The starting design is a nanobody (VHH) that sits with its three CDR loops against a largely helical face of its target, a UPF0033 domain-containing protein from Gammaproteobacteria. Nothing has been assayed: all structures and effects on binding are a model's predictions.

Target sequence: MQELNFMGMKCPKPLYELQKFLKNNSQCSTFKVFCDDKNAIGDFKSFEDFGVIKINSTNKKDNVIIFEITRAQQNV

Starting nanobody: QVQLQESGGGLVQAGGSLRLSCAASGNIAGLPNIGWYRQAPGKEREFVAAIDFLGDTDYADSVKGRFTISRDNAKNTVYLQMNSLKPEDTAVYYCASRGGRYWGQGTQVTVSS

Computed backbone of the complex, before any changes:
Amino acid sequence: MQELNFMGMKCPKPLYELQKFLKNNSQCSTFKVFCDDKNAIGDFKSFEDFGVIKINSTNKKDNVIIFEITRAQQNV
Amino acid sequence: QVQLQESGGGLVQAGGSLRLSCAASGNIAGLPNIGWYRQAPGKEREFVAAIDFLGDTDYADSVKGRFTISRDNAKNTVYLQMNSLKPEDTAVYYCASRGGRYWGQGTQVTVSS
């Protein structure tokens, strides 16, 4: 499972990097993301609500937030 | 609960211009992949334009060169600049999450000859 290191990034940069990864890595369906900005929780939830991703889990360890994410399947 | 709200519709003469806005209300961190769709009376809803969070755009062939979609991520707003309007552009215009569950209520655009 591929892992993305977004540590040190502040809102909204994790959203830009996530979108960039999704466009450049269409073969990767499930991956992990590591963040230390807790604003990323709400940011990624917005992408889930708008059908860009599915957040499979969110885990917090020390100051690290670990998301497991699957790219969303589009009907259109 | 997130709500999308269109504004900027109206009546305009052929050859004229309008700018539509799509803004989110509610507790949302950003507007990800947003599309504009339109539906004329008695016709199926059709795709007009879309923009992703990076600013990359896509357009229906019927509007290329006349319409420009853009976004302001700081304001959580997406715009559709409509130039060289034709009577055939008359429709209710909707913004929506592309492939998602959120739709606006629509704004009427009427282009008179």
């Amino acid at each position: 499972m591929q892992e993305l290191n977004f540590m040190g990034m502040k809102c909204p940069k994790p959203l830009y990097e996530l979108q960039k990864f999704l466009k450049n890595n269409s073969q990767c369906s499930t991956f992990k993301v590591f963040c230390d900005d807790k604003n990323a929780i709400g940011d990624f939830k917005s992408f889930e609500d708008f059908g860009v991703i599915k957040i499979n889990s969110t885990n917090k360890k020390d100051n690290v937030i670990i998301f497991e994410i699957t790219r969303a399947q589009q009907n259109v | 609960q997130v709500q999308l709200q269109e504004s900027g519709g109206g009546l305009v003469q052929a050859g004229g211009s309008l700018r539509l806005s799509c803004a989110a209300s509610g507790n949302i961190a950003g507007l990800p992949n947003i599309g504009w769709y339109r539906q004329a009376p008695g016709k199926e809803r059709e795709f007009v334009a879309a923009i992703d969070f990076l600013g990359d755009t896509d357009y229906a062939d019927s509007v290329k060169g006349r319409f420009t979609i853009s976004r302001d991520n700081a304001k959580n707003t997406v715009y559709l600049q409509m130039n060289s309007l034709k009577p055939e552009d008359t429709a209710v215009y909707y913004c929506a999450s592309r492939g998602g569950r959120y739709w606006g209520q629509g704004t009427q655009v009427t282009v008179s000859s």

Residues are numbered sequentially along each chain, not by an antibody scheme. The binder's Val2, Ile28, Leu31, Pro32, Ile34, Ser97 and Tyr102 gather around target Phe50. In CDR2, Phe53 and Leu54 cover the helical surface around target Tyr16, while binder Asp52 and Asp56 form salt bridges with target Lys23. Each candidate is made from, and compared with, the best nanobody so far, called the working design.

The first candidate combines L54I and R101Y. Leu54 rests against target Tyr16, Gln19 and Lys20, and Arg101 in CDR3 grazes target Glu48 and Asp49. The candidate is predicted to bind worse and is dropped. It cannot be placed reliably on the target, so its contacts are unknown. Branching closer to the backbone at 54, or losing a positive charge near acidic residues, could be responsible.

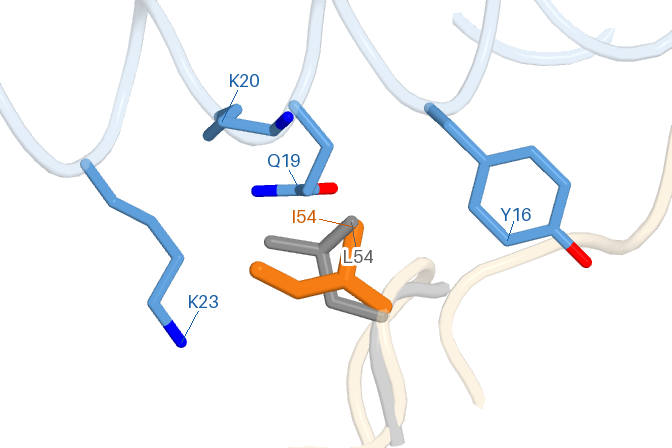
L54I laid onto the working design's pose, with the old side chain in gray, the new one in orange, and target Tyr16, Gln19, Lys20 and Lys23 in blue. In every panel, a dashed line is a polar contact in that particular model; the text counts only contacts that most of the models share.

Next come P32L and R101K. Pro32 in CDR1 contacts target Phe47, Phe50 and Val52, whereas binder Arg101 is peripheral. This pair ranks lower, and neither mutation is kept. No dependable pose emerges. Since lysine preserves the charge, the loss of proline's compact, loop-stiffening ring is a plausible cause, though it is not isolated.

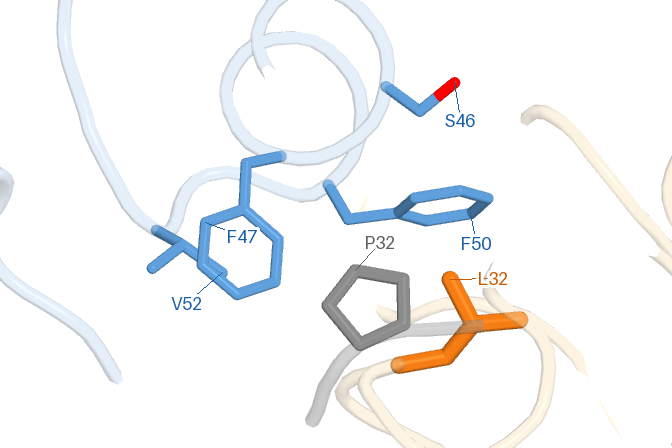
P32L beside target Ser46, Phe47, Phe50 and Val52.

L54A with R101K trims the leucine lying against target Tyr16, Gln19 and Lys20 and exchanges the arginine near target Glu48 and Asp49. The candidate comes out behind in the prediction and is discarded. Its placement is uncertain, so contacts cannot show whether the smaller side chain, the loss of arginine's broad hydrogen-bonding group or their combination matters.

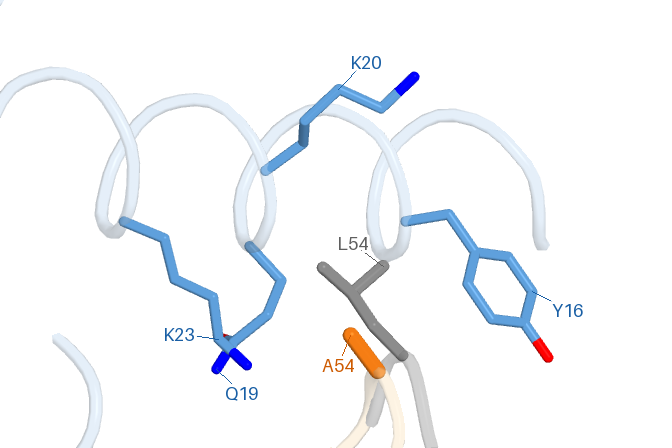
L54A with target Tyr16, Gln19, Lys20 and Lys23.

L54W enlarges that same leucine, while S97G removes a CDR3 side chain that touches target Phe50. Predicted binding is worse, so the working design stands. The model settles on no clear arrangement. Tryptophan may crowd the target helix, and glycine may loosen the base of CDR3.

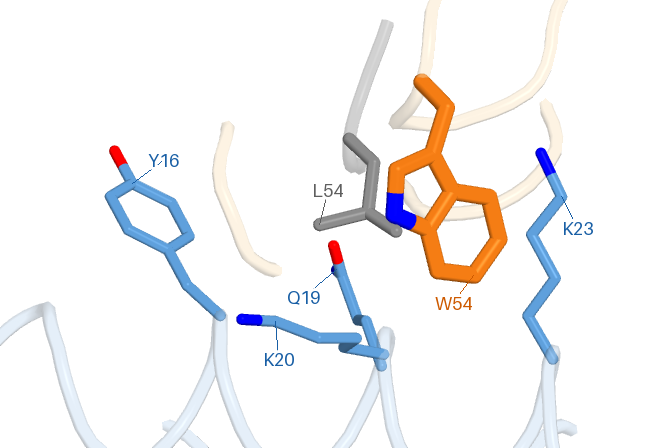
L54W alongside target Tyr16, Gln19, Lys20 and Lys23.

Another candidate pairs I34Y with L54V. Ile34 in CDR1 leans on target Phe50, and binder Leu54 covers the patch around target Gln19. It ranks lower and is set aside. Without a trustworthy pose the reason is speculative, but a bulky tyrosine may not fit beside the target's ring, and valine's shape may also contribute.

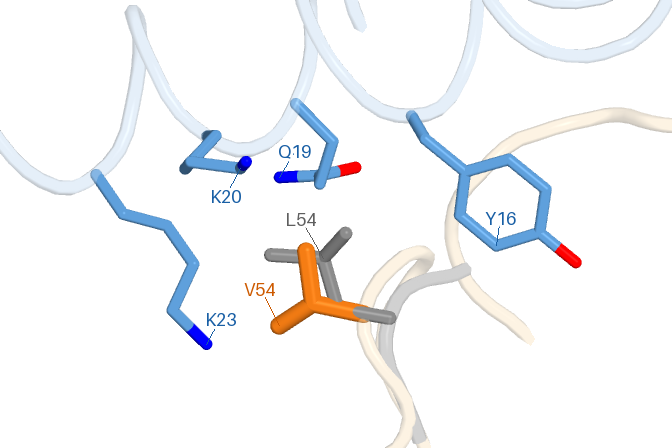
L54V overlaid on the working design's pose, near target Tyr16, Gln19, Lys20 and Lys23.

A29S and R101L alter CDR1 and CDR3. Binder Ala29 touches target Asp43 and hydrogen-bonds through its backbone to target Ser46; binder Arg101 skims target Glu48 and Asp49. The prediction puts this candidate behind, and it is not retained. Its contacts are unresolved. Leucine offers nothing to nearby carboxylates, which may count against it, while the serine's effect is unknown.

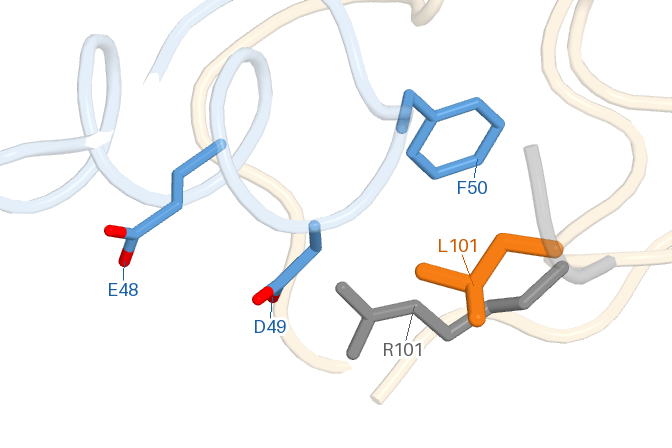
R101L laid onto the working design's pose, by target Glu48, Asp49 and Phe50.

D52E and R98K both conserve charge. Binder Asp52 pairs with target Lys23, and Arg98 in CDR3 brushes target Gln74. The candidate is predicted to bind worse, leaving the working design unchanged. No reliable complex is obtained. Salt bridges depend on reach as well as charge, so glutamate's extra carbon could misplace the acidic group.

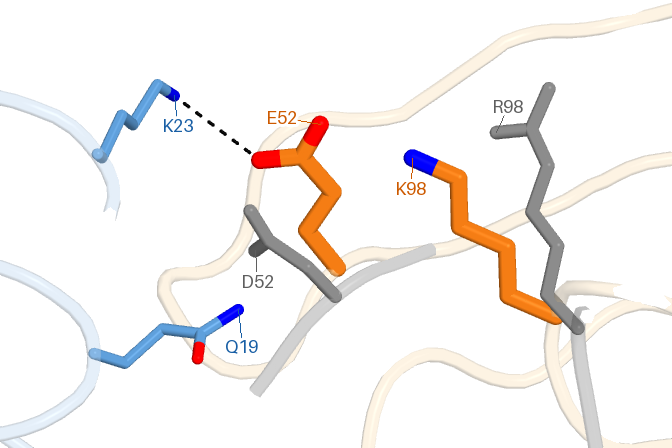
D52E and R98K, shown with target Gln19 and Lys23.

F53D is tested with G100S. Binder Phe53 nestles among target Leu15, Tyr16 and Phe47, while Gly100 in CDR3 has no persistent partner. The pair ranks lower and is dropped. Although the new pose is undetermined, a likely explanation is the cost of replacing an aromatic ring with a charge against a nonpolar patch.

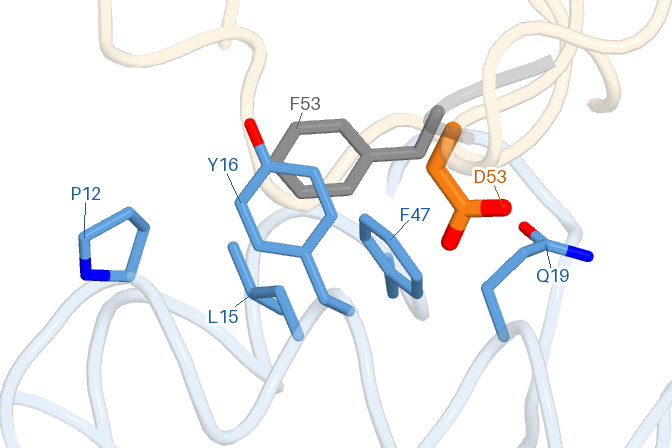
F53D superimposed on the working design's pose, among target Pro12, Leu15, Tyr16, Gln19 and Phe47.

I34L reshapes a binder side chain that meets target Phe50, and G99L adds one at a CDR3 position without lasting target contact. Together they come out behind in the prediction, and neither is adopted. The binding geometry is unclear. The fit around the target's ring may suffer, or CDR3 may accommodate a bulky nonpolar group poorly.

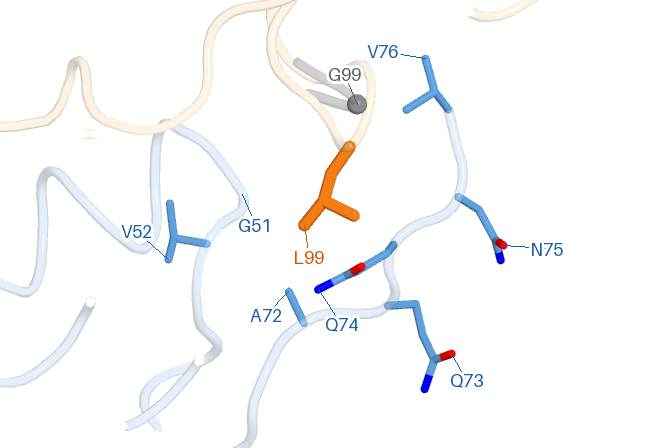
G99L with target Gly51, Val52 and the stretch from Ala72 to Val76.

The next mutations are G30N and L54T. Gly30 in CDR1 only just reaches target Ser46, and binder Leu54 lies on target Tyr16, Gln19 and Lys20. This candidate ranks lower and is discarded. No firm contacts are available to explain why. Threonine, like isoleucine and valine, branches next to the backbone, a shape that may not suit position 54.

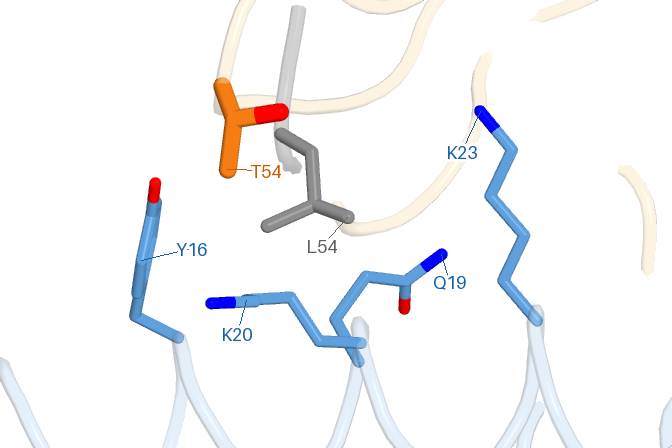
L54T next to target Tyr16, Gln19, Lys20 and Lys23.

D56F and S97T change the aspartate bridging to target Lys23 and the serine against target Phe50. The model predicts worse binding, so both are left behind. It gives no secure placement. Phenylalanine cannot keep the salt bridge, a plausible penalty, and threonine's added methyl group could be a tight fit.

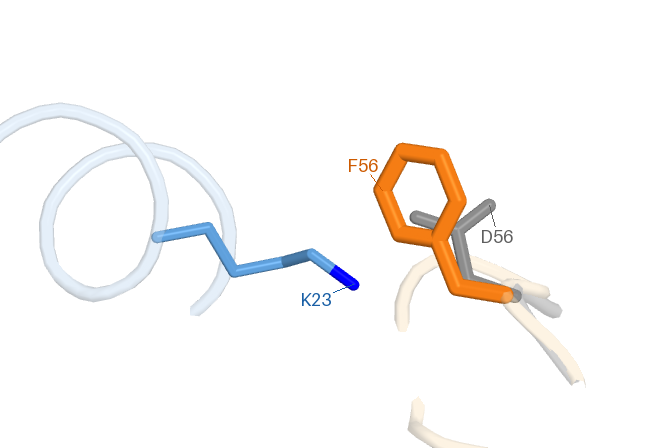
D56F overlaid on the working design's pose, with target Lys23.

P32E comes with G100M. The binder's proline meets target Phe47, Phe50 and Val52, while the glycine makes no regular contact. The candidate falls behind in the prediction and is not kept. Its orientation is in doubt, but glutamate would bring charge to a hydrophobic surface and, like leucine earlier, remove proline's backbone restraint.

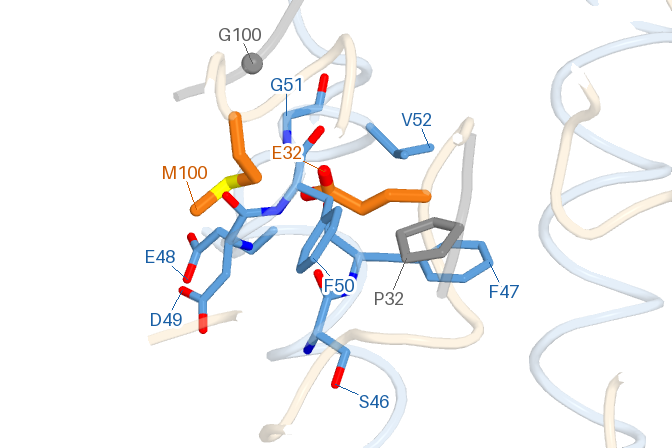
P32E and G100M laid onto the working design's pose, with target residues Ser46 through Val52.

F53L and G100E replace the ring against target Leu15, Tyr16 and Phe47 and the same unengaged CDR3 glycine. They rank lower, and the working design remains. The new interface cannot be read with confidence. Leucine may fill the patch less fully than phenylalanine, or glutamate may be repelled by the target's acidic residues near CDR3.

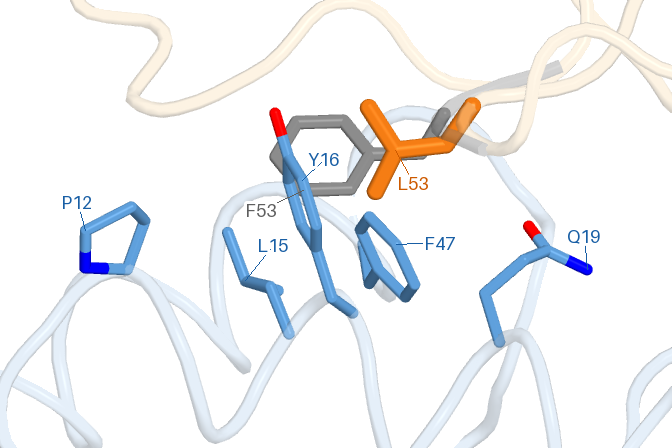
F53L among target Pro12, Leu15, Tyr16, Gln19 and Phe47.

N33Y is combined with D52N. Asn33 in CDR1 lightly contacts target Gln19 and Val52, and binder Asp52 forms its salt bridge with target Lys23. The candidate is predicted to bind worse and is set aside. With its pose unsettled, either the lost charge or the tyrosine's bulk could be the cause.

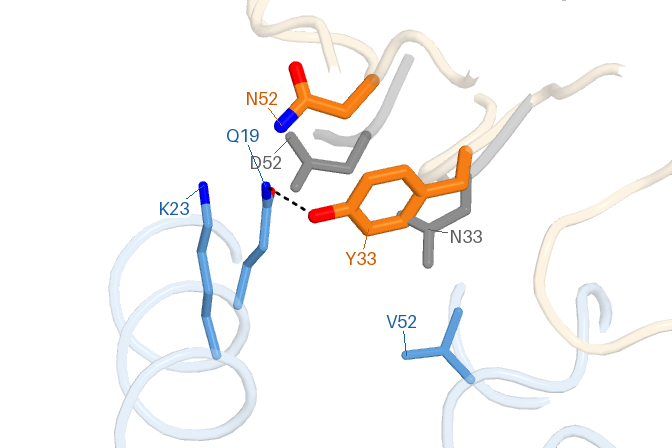
N33Y and D52N near target Gln19, Lys23 and Val52.

L54A is now paired with G99N. Binder Leu54 rests on target Tyr16, Gln19 and Lys20, and binder Gly99 has no consistent partner. This candidate ranks higher and becomes the working design, carrying both mutations forward.

Of the leucine's partners, Ala54 keeps only target Gln19. The new Asn99 hydrogen-bonds to the backbone of target Asp49 and lies against target Phe50 and Gly51. Elsewhere, binder Arg101 gains a salt bridge with target Asp49, binder Asp52 meets target Gln19, and binder Asn33 takes over from Pro32 against target Val52. Because L54A ranks lower alongside R101K, the gain plausibly comes from asparagine anchoring CDR3 while the arginine is retained. Leucine, tried earlier at 99, has no side-chain group for such a hydrogen bond. Neither mutation is tested alone, however.

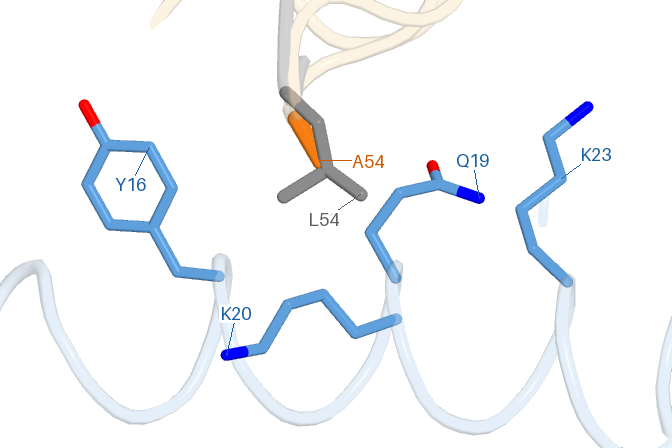
L54A beside target Tyr16, Gln19, Lys20 and Lys23.

A29H and G30N change neighbouring CDR1 positions. In the working design, Ala29 touches target Asp43 and makes a backbone hydrogen bond to target Ser46, while binder Gly30 has no stable contact. The candidate is predicted to bind far better, and both mutations enter the working design.

His29 only grazes target Asp43, and the bond to target Ser46 is gone. Binder Asn30, however, lies against target Leu15 and Asp43 and hydrogen-bonds to the latter. Binder Asn33 also gains a hydrogen bond to target Gln19, and binder Phe53 reaches target Pro12. This suggests that CDR1 shifts its hold from position 29 to 30, where an amide can donate a hydrogen bond to the target's carboxylate. G30N ranks lower with L54T in the starting design, so any benefit seems to depend on its surroundings and cannot be separated from that of A29H.

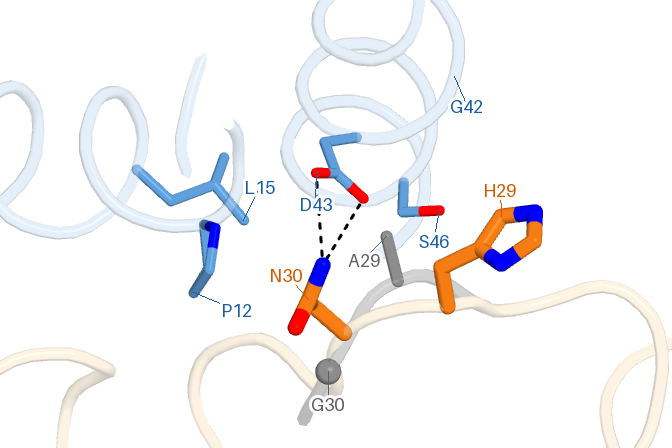
G30N and A29H with target Pro12, Leu15, Gly42, Asp43 and Ser46.

This working design, carrying A29H, G30N, L54A and G99N, is the best overall. It ranks far higher than the starting nanobody, and its interface is predicted with confidence.

Final nanobody: QVQLQESGGGLVQAGGSLRLSCAASGNIHNLPNIGWYRQAPGKEREFVAAIDFAGDTDYADSVKGRFTISRDNAKNTVYLQMNSLKPEDTAVYYCASRNGRYWGQGTQVTVSS

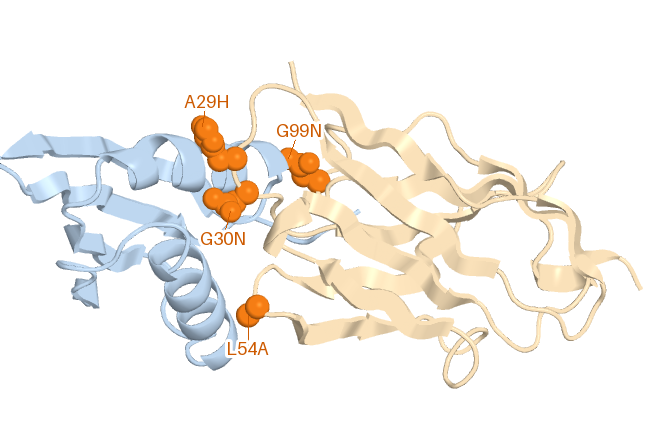
The whole final complex, with the target in pale blue, the binder in pale orange and the side chains that differ from the start as orange spheres.

Against this target, the predictions favor a mostly hydrophobic enclosure for target Phe50, built from binder Val2, Ile28, Leu31, Pro32, Ile34 and Tyr102, with a small serine at 97. They also favor an aromatic ring at binder position 53, spanning target Pro12, Leu15, Tyr16, Gln19 and Phe47. Beside it, alanine suffices at 54 when binder Asn99 is present.

Around that core, the preferred side chains are polar and have specific partners. Binder asparagines at 30, 33 and 99 hydrogen-bond to target Asp43, Gln19 and the Asp49 backbone, respectively. An aspartate at binder position 56 complements target Lys23, and an arginine at 101 complements target Asp49.

Since mutations come in pairs, advice on what to avoid is tentative. The predictions disfavor candidates that put charge at binder positions 32 or 53, reshape the side chains around target Phe50, place tryptophan or a beta-branched residue at 54, or replace binder Asp52, Asp56 or Arg101. They favor keeping the hydrophobic core intact and adding hydrogen bonds at its edges.